The starting design is a nanobody of 125 residues, modelled against shikimate kinase.

Target sequence: METLAAAARNIVLIGMPGSGKSTIGALLARELAMPFIDTDLVLETREGRPLQQILDERGVTAFLALEESLLLSLNLAGHVVSTGGSAVYSPRAMGHLGKRGVVVFLDASLPVLRKRILNMGNRGIVLAPGRTLDDLYAERKPLYERYADLRISCDQDGPQKVLRKLLQELEIWSGPSKTA

Starting nanobody: QVQLQESGGGLVQAGGSLRLSCAASGRTDSINHSGWFRKAPGKEREFVAAIELKDDKPYYADSVKGRFAFSRDNAKNTVYLQMNSLKPEDTAVYYCVALAVYDDDSDEEDVYLYWGQGTQVTVSS

Computed backbone of the complex, before any changes:
Amino acid sequence: METLAAAARNIVLIGMPGSGKSTIGALLARELAMPFIDTDLVLETREGRPLQQILDERGVTAFLALEESLLLSLNLAGHVVSTGGSAVYSPRAMGHLGKRGVVVFLDASLPVLRKRILNMGNRGIVLAPGRTLDDLYAERKPLYERYADLRISCDQDGPQKVLRKLLQELEIWSGPSKTA
Amino acid sequence: QVQLQESGGGLVQAGGSLRLSCAASGRTDSINHSGWFRKAPGKEREFVAAIELKDDKPYYADSVKGRFAFSRDNAKNTVYLQMNSLKPEDTAVYYCVALAVYDDDSDEEDVYLYWGQGTQVTVSS
Repeated sequence: METLAAAARNIVLIGMPGSGKSTIGALLARELAMPFIDTDLVLETREGRPLQQILDERGVTAFLALEESLLLSLNLAGHVVSTGGSAVYSPRAMGHLGKRGVVVFLDASLPVLRKRILNMGNRGIVLAPGRTLDDLYAERKPLYERYADLRISCDQDGPQKVLRKLLQELEIWSGPSKTA
Repeated sequence: QVQLQESGGGLVQAGGSLRLSCAASGRTDSINHSGWFRKAPGKEREFVAAIELKDDKPYYADSVKGRFAFSRDNAKNTVYLQMNSLKPEDTAVYYCVALAVYDDDSDEEDVYLYWGQGTQVTVSS
């Protein structure tokens, strides 16, 4: 873990809404003594409104453009970054984030996501009219898999177990292949 | 680097009022936006209020609109959240945030979100 911080590499968490990106990201950042940023909260702070209200007022296309613009404006080193679930729709943003970081997919199954999303308040979920969570999951999962350097299953584990799995995988990822 | 310190939380009866404060120190001239988020047990962190400091125009989540008021004291680098007509549903840890933007010599912008440690607000029924 010291190797990632010493190289000023970011740890970028991607995954569906409800996958635990912000919770796991904050725990990981504390464990690694790295700064933490949640890009959804940055966007809400800058726009002065919840993500769902941005989506309702401006529509999906404008929302995705706002998110892309924010992500491209970030010049971070050695941060844990929690992204919005729709970040993977922007190849430019994903390329930018991955340039100095390891991209980690927090993979939660659809039944788990349904249960967690029932408890989500005013978080924005990017949905076209007539689309469901199932549609979104099917559409986005290949994108998360495409961009991820690491995949962590989150289904039956509490946050501390997920954190331990993530720390173990990051140690493996940053090991001997980084001495070159 | 911006440090934020919240204060003003506590226990209050439903219908009562509290005033939260958030004092900023460090590179406070880089702060473009200030805001408040809250986290209740078993719930996701939710947006409460924010202000773009340049325009001095606050914005509020629908759940608090009309009850909460954002204000600031630029001389003290402090923002406030006046919370009136408090309900048990407002019980949470309240976090102050500051969004800082740094322009470097290369015309790139660096964006940072700074957090306070949180202050507990408990509204009893």

Numbering runs sequentially along each chain and follows no antibody scheme. All structures here are computed, and every verdict on binding comes from a prediction of the interface rather than a measurement.

The nanobody meets the target with both framework and loops. Its framework residues F37, F47 and W115 lie against a patch formed by target L41, E44, G48, R49 and P50, while its own E44 reaches target M120. H33 in CDR1 rests on target R46, and Y59 in CDR2 on target G48. In CDR3, L99 and L113 sit against the target helix carrying V42, and residues 109 to 112 run alongside target L74, N75, L76 and H79. Each design is compared with the template, the best design up to that point.

## Design 1: position 99

The substitution is L to H at position 99, in CDR3. One would expect this variant to bind more weakly than the template. Leucine lies against target V42 and R46, whereas histidine yields no reliable binding pose. A polar ring is probably a poor partner for valine and the hydrocarbon stem of arginine. Leucine stays.

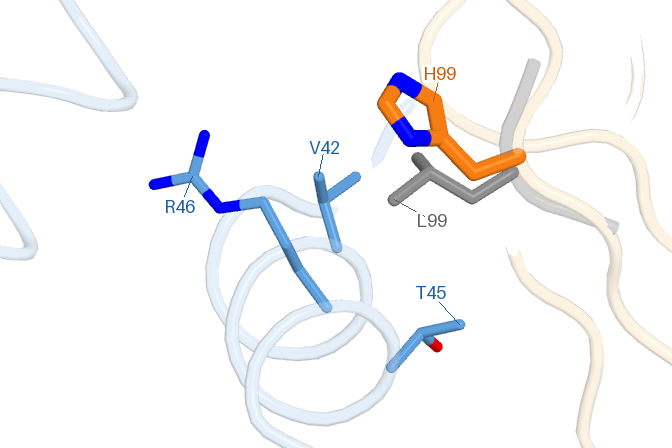
L to H at position 99, overlaid on the template's pose near target V42, T45 and R46, with the old side chain gray, the new one orange and target residues blue. Throughout, dashed lines are the polar contacts of just the one model drawn; the text goes by what most predictions agree on, which may be fewer bonds.

## Design 2: position 112

It would seem that Y to E at position 112, in CDR3, leaves predicted affinity higher. Tyrosine rests against target L76 and H79. Glutamate gives up L76 but stays against H79 and hydrogen-bonds to it, suggesting that this histidine suits a carboxylate partner. Nearby, the hydrogen bond from binder E109 to target N75 now joins the two backbones. This design becomes the template.

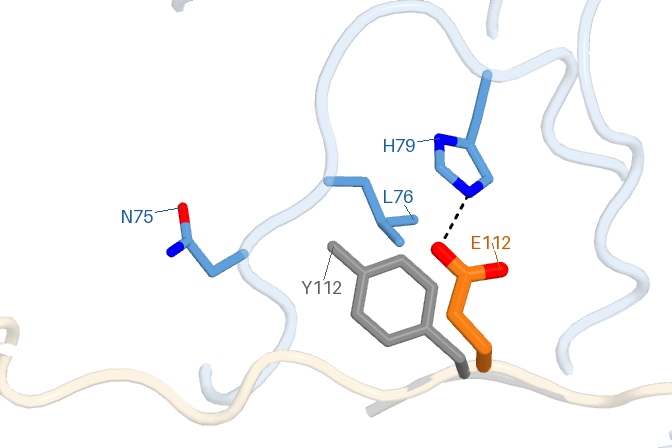
Y to E at position 112, with target N75, L76 and H79.

## Design 3: position 55

For D to S at position 55, in CDR2, the predicted effect on binding is favorable. Neither residue makes lasting contact with the target, and a hydrogen bond from binder H33 to the backbone of target R46 disappears. The contacts do not explain the gain. Serine is carried forward.

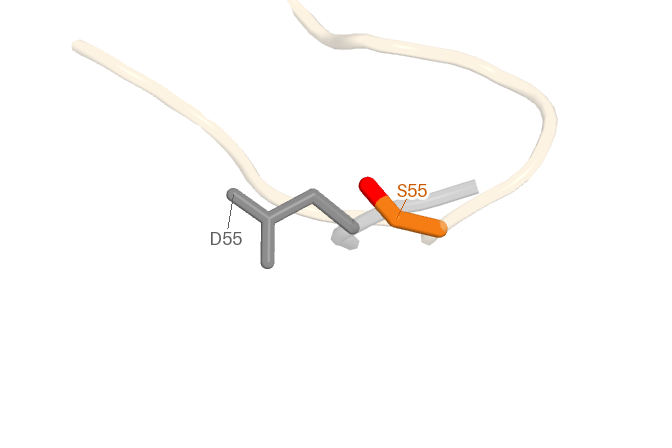
D to S at position 55, with no target residue near enough to draw.

## Design 4: position 97

With V to P at position 97, at the base of CDR3, one would expect far weaker binding. Valine only grazes target T45, yet the proline variant cannot be placed with confidence. Proline restricts the backbone and lacks an amide hydrogen, so it may distort the footing of the loop. The template is unchanged.

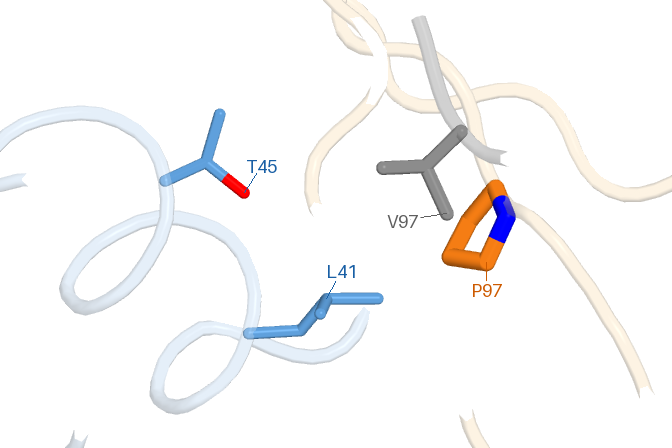
V to P at position 97, with target L41 and T45.

## Design 5: position 110

Changing D to T at position 110, in CDR3, seems to leave predicted affinity about where it was. Aspartate brushes target N75 and L76, while threonine settles against N75 and hydrogen-bonds to its backbone. However, binder E109 loses its backbone hydrogen bonds with target S73 and N75. Gain and loss may cancel, and the substitution is not kept.

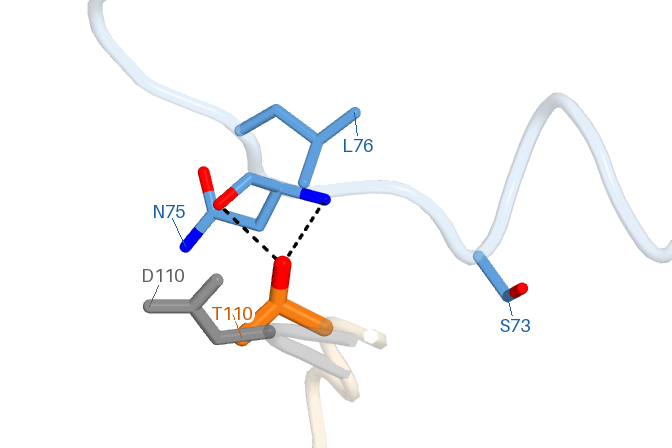
D to T at position 110, with target S73, N75 and L76.

## Design 6: positions 109 and 111

Two CDR3 substitutions come together, E to R at position 109 and V to I at position 111, and their predicted effect is favorable. Glutamate forms a salt bridge with target R46 and backbone hydrogen bonds with S73 and N75; arginine merely skims the latter two. Isoleucine, like valine, lies against target L74. Its extra carbon may fill that hydrophobic site better, but neither substitution can be credited alone. Both enter the template.

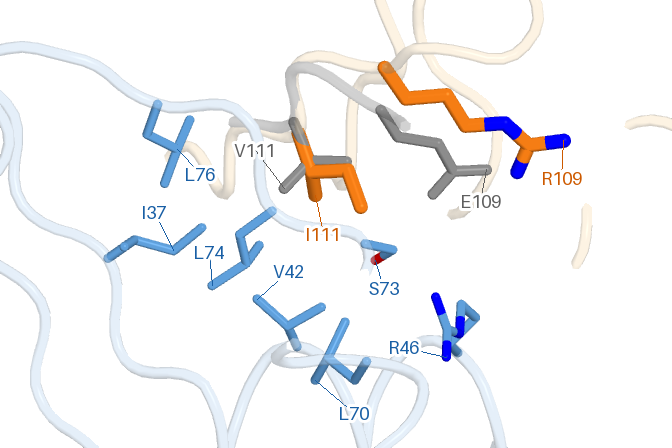
E to R at position 109 and V to I at position 111, with target residues including R46, S73 and L74.

## Design 7: position 50

One would expect A to M at position 50, in CDR2, to weaken binding greatly. Alanine scarcely reaches target T45 and G48. Methionine presses against both, and binder D110 gains a hydrogen bond to target N75. The added contacts do not account for the loss, although the longer side chain may crowd a tight space. Alanine stays.

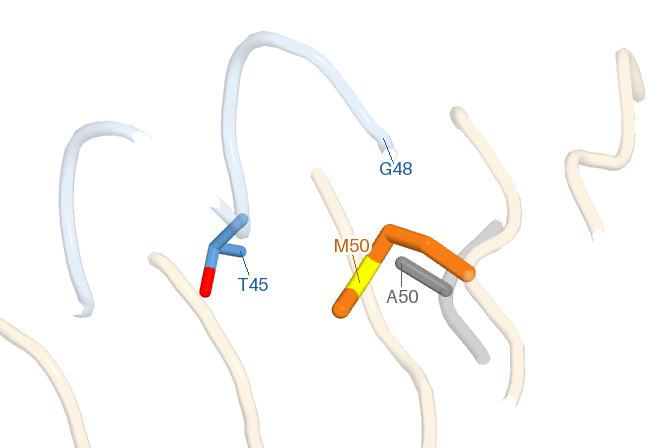
A to M at position 50, with target T45 and G48.

## Design 8: position 53

It would seem that L to W at position 53, in CDR2, leaves computed affinity essentially unchanged. Neither side chain engages the target consistently, so the large ring presumably finds no target surface to cover. The template keeps leucine.

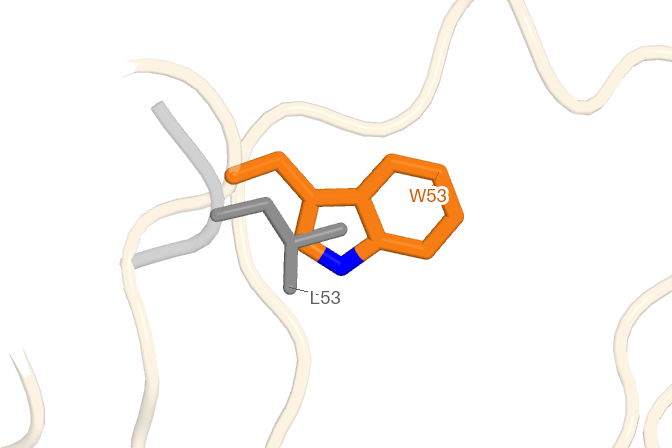
L to W at position 53, with no target residue near enough to draw.

## Design 9: position 97

For V to S at position 97, the prediction is no appreciable effect. The faint contact with target T45 vanishes, while binder H33 and L99 now lie against that residue. Since the valine side chain appears dispensable, the earlier proline result more likely reflects a backbone problem. Serine is not adopted.

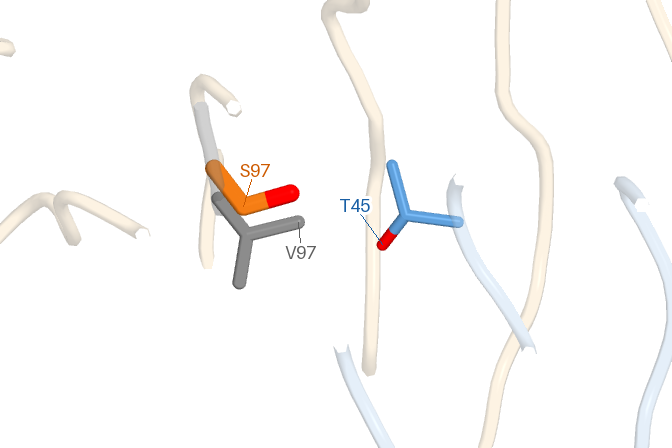
V to S at position 97, with target T45.

## Design 10: position 33

The substitution is H to D at position 33, in CDR1. One would expect this variant to bind far more weakly than the template. Histidine lies against target R46, and with aspartate no dependable pose emerges. Although a carboxylate can pair with arginine, this site may need the reach and flat surface of the ring. Histidine remains.

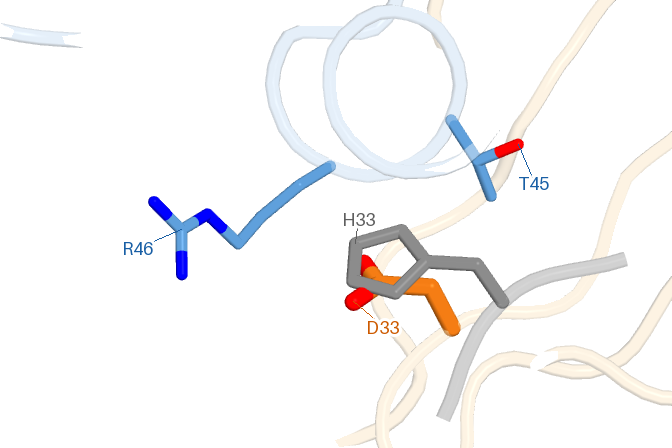
H to D at position 33, with target T45 and R46.

## Design 11: position 59

Changing Y to L at position 59, in CDR2, appears to leave predicted affinity much lower. Tyrosine covers target G48, whereas the leucine variant has no convincing placement. Glycine leaves the backbone exposed, and a flat ring probably lies on it better than a branched side chain does. Tyrosine is retained.

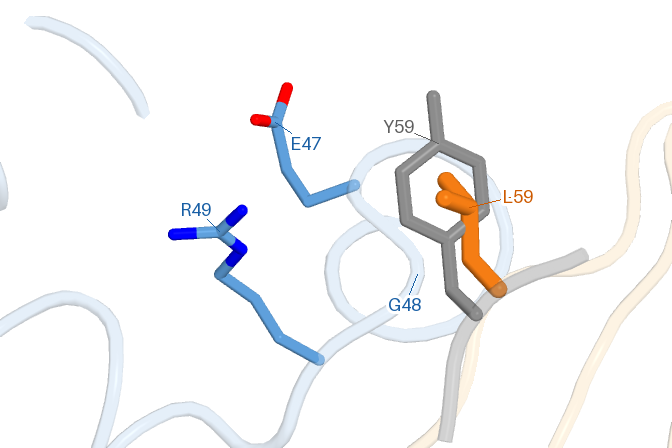
Y to L at position 59, with target E47, G48 and R49.

## Design 12: position 59

For Y to W at position 59, the predicted effect is strongly unfavorable. Where tyrosine gives a defined contact with target G48, tryptophan leaves the whole pose uncertain. Taken with the leucine result, this suggests that neither hydrophobicity nor aromaticity suffices, and that tyrosine's shape or hydroxyl matters. The template stands.

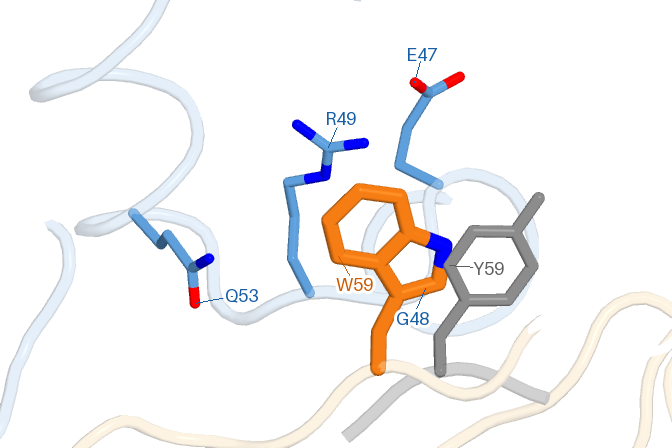
Y to W at position 59, with target E47, G48, R49 and Q53.

## Design 13: position 111

With I to G at position 111, one would expect much weaker binding. Isoleucine rests on target L74, and the glycine variant has no reliable pose. Removing the side chain probably both empties a hydrophobic site and loosens CDR3. Isoleucine stays.

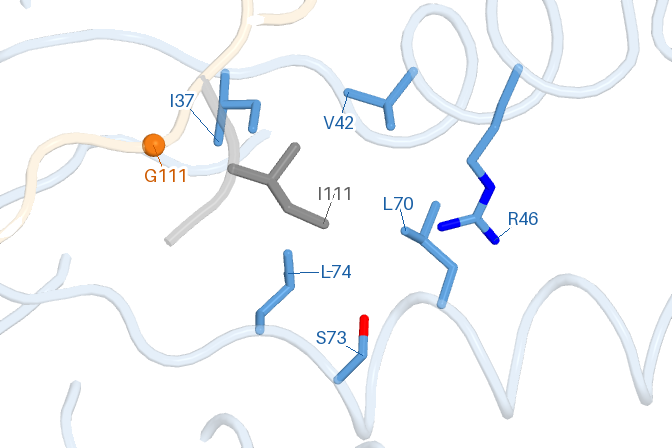
I to G at position 111, overlaid on the template's pose near target I37, V42, L70 and L74.

## Design 14: position 111

It would seem that I to L at position 111 leaves modelled affinity far lower. Firm contact with target L74 gives way to glancing contacts with I37, V42, L70, L74 and L76. Leucine matches isoleucine in size, so shape is the likely cause: valine and isoleucine both branch at the beta carbon, and both sit against L74. Leucine is discarded.

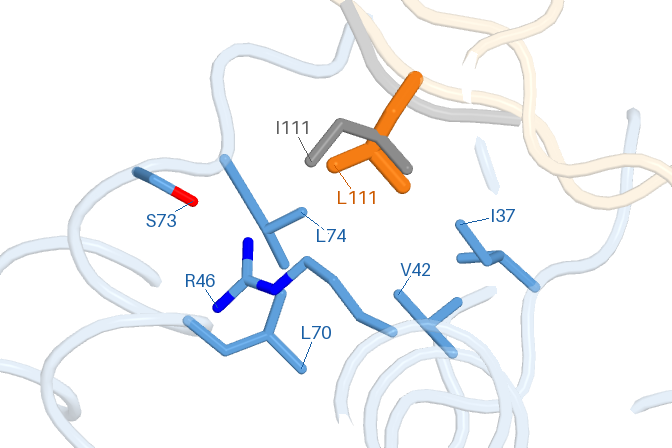
I to L at position 111, with target residues including I37, V42, L70 and L74.

## Design 15: position 109

For R to T at position 109, the predicted effect is about neutral. Arginine lightly touches target S73 and N75, while threonine forms a hydrogen bond with N75, backbone to backbone. The positive charge therefore seems unnecessary. The template nevertheless keeps arginine.

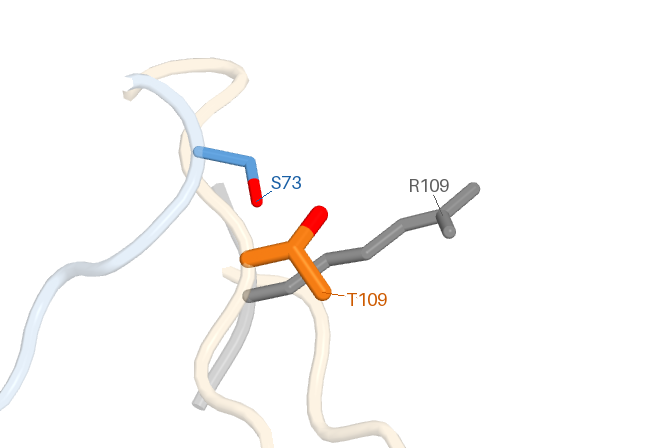
R to T at position 109, with target S73.

## Design 16: position 113

One would expect L to Y at position 113, in CDR3, to weaken binding greatly. Leucine nestles against target L41 and V42, and the tyrosine variant cannot be positioned reliably. A long ring with a polar tip probably fits poorly against this hydrophobic part of the helix. Leucine remains.

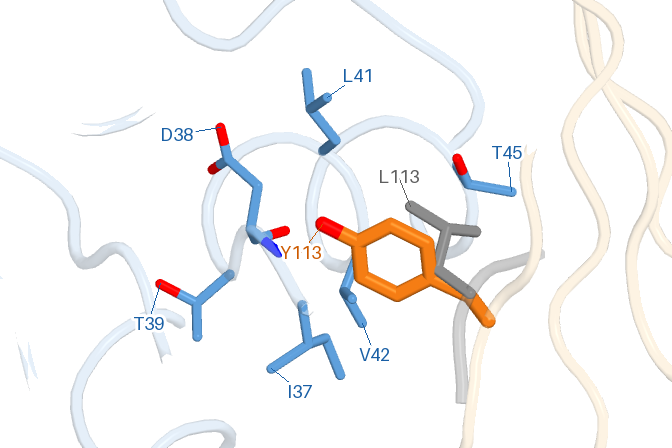
L to Y at position 113, with target residues including L41, V42 and T45.

## Design 17: position 113

Changing L to I at position 113 seems to leave predicted affinity much lower. In place of leucine's fit against target L41 and V42, there is again no trustworthy pose. Isoleucine preserves size and hydrophobicity, so both results at this position point to a need for leucine's shape. The substitution is dropped.

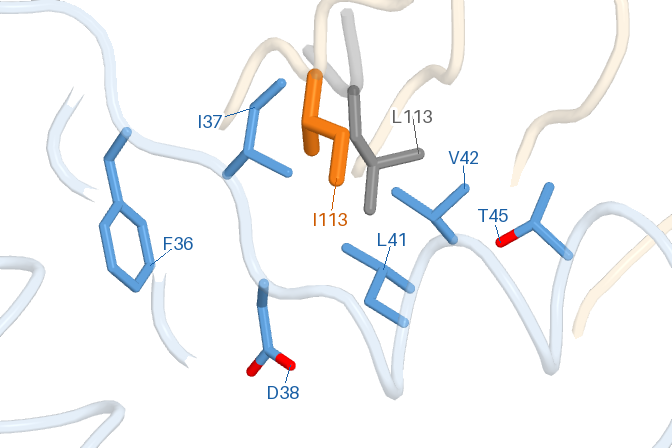
L to I at position 113, with target residues including I37, L41 and V42.

## The final design and what the target wants

The best overall is design 6, which is predicted to bind far better than the start and has a confidently modelled interface. It carries D to S at position 55, E to R at position 109, V to I at position 111 and Y to E at position 112.

Final sequence: QVQLQESGGGLVQAGGSLRLSCAASGRTDSINHSGWFRKAPGKEREFVAAIELKSDKPYYADSVKGRFAFSRDNAKNTVYLQMNSLKPEDTAVYYCVALAVYDDDSDERDIELYWGQGTQVTVSS

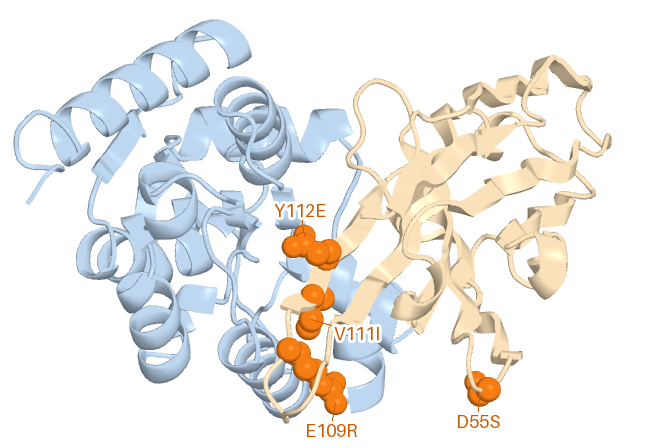
The whole final complex, with the target pale blue, the binder pale orange and the side chains that differ from the start as orange spheres.

The predictions favor closely fitted hydrophobic side chains in CDR3: leucine at 99 against target V42 and R46, leucine at 113 against target L41 and V42, and beta-branched isoleucine at 111 against target L74. They also favor glutamate at 112 to hydrogen-bond with target H79, histidine at 33 on target R46, and tyrosine at 59 over target G48. Binder F37, E44, F47 and W115 complete the interface, although no substitution tests them.

Binder positions 53, 109 and 110 tolerate some change, as does 97 with serine, and serine is favored at 55 for reasons the contacts do not reveal. The predictions argue against proline at 97, methionine at 50, histidine at 99, aspartate at 33, leucine or tryptophan at 59, glycine at 111 and tyrosine at 113. At 111 and 113, even exchanging leucine and isoleucine carries a large predicted cost.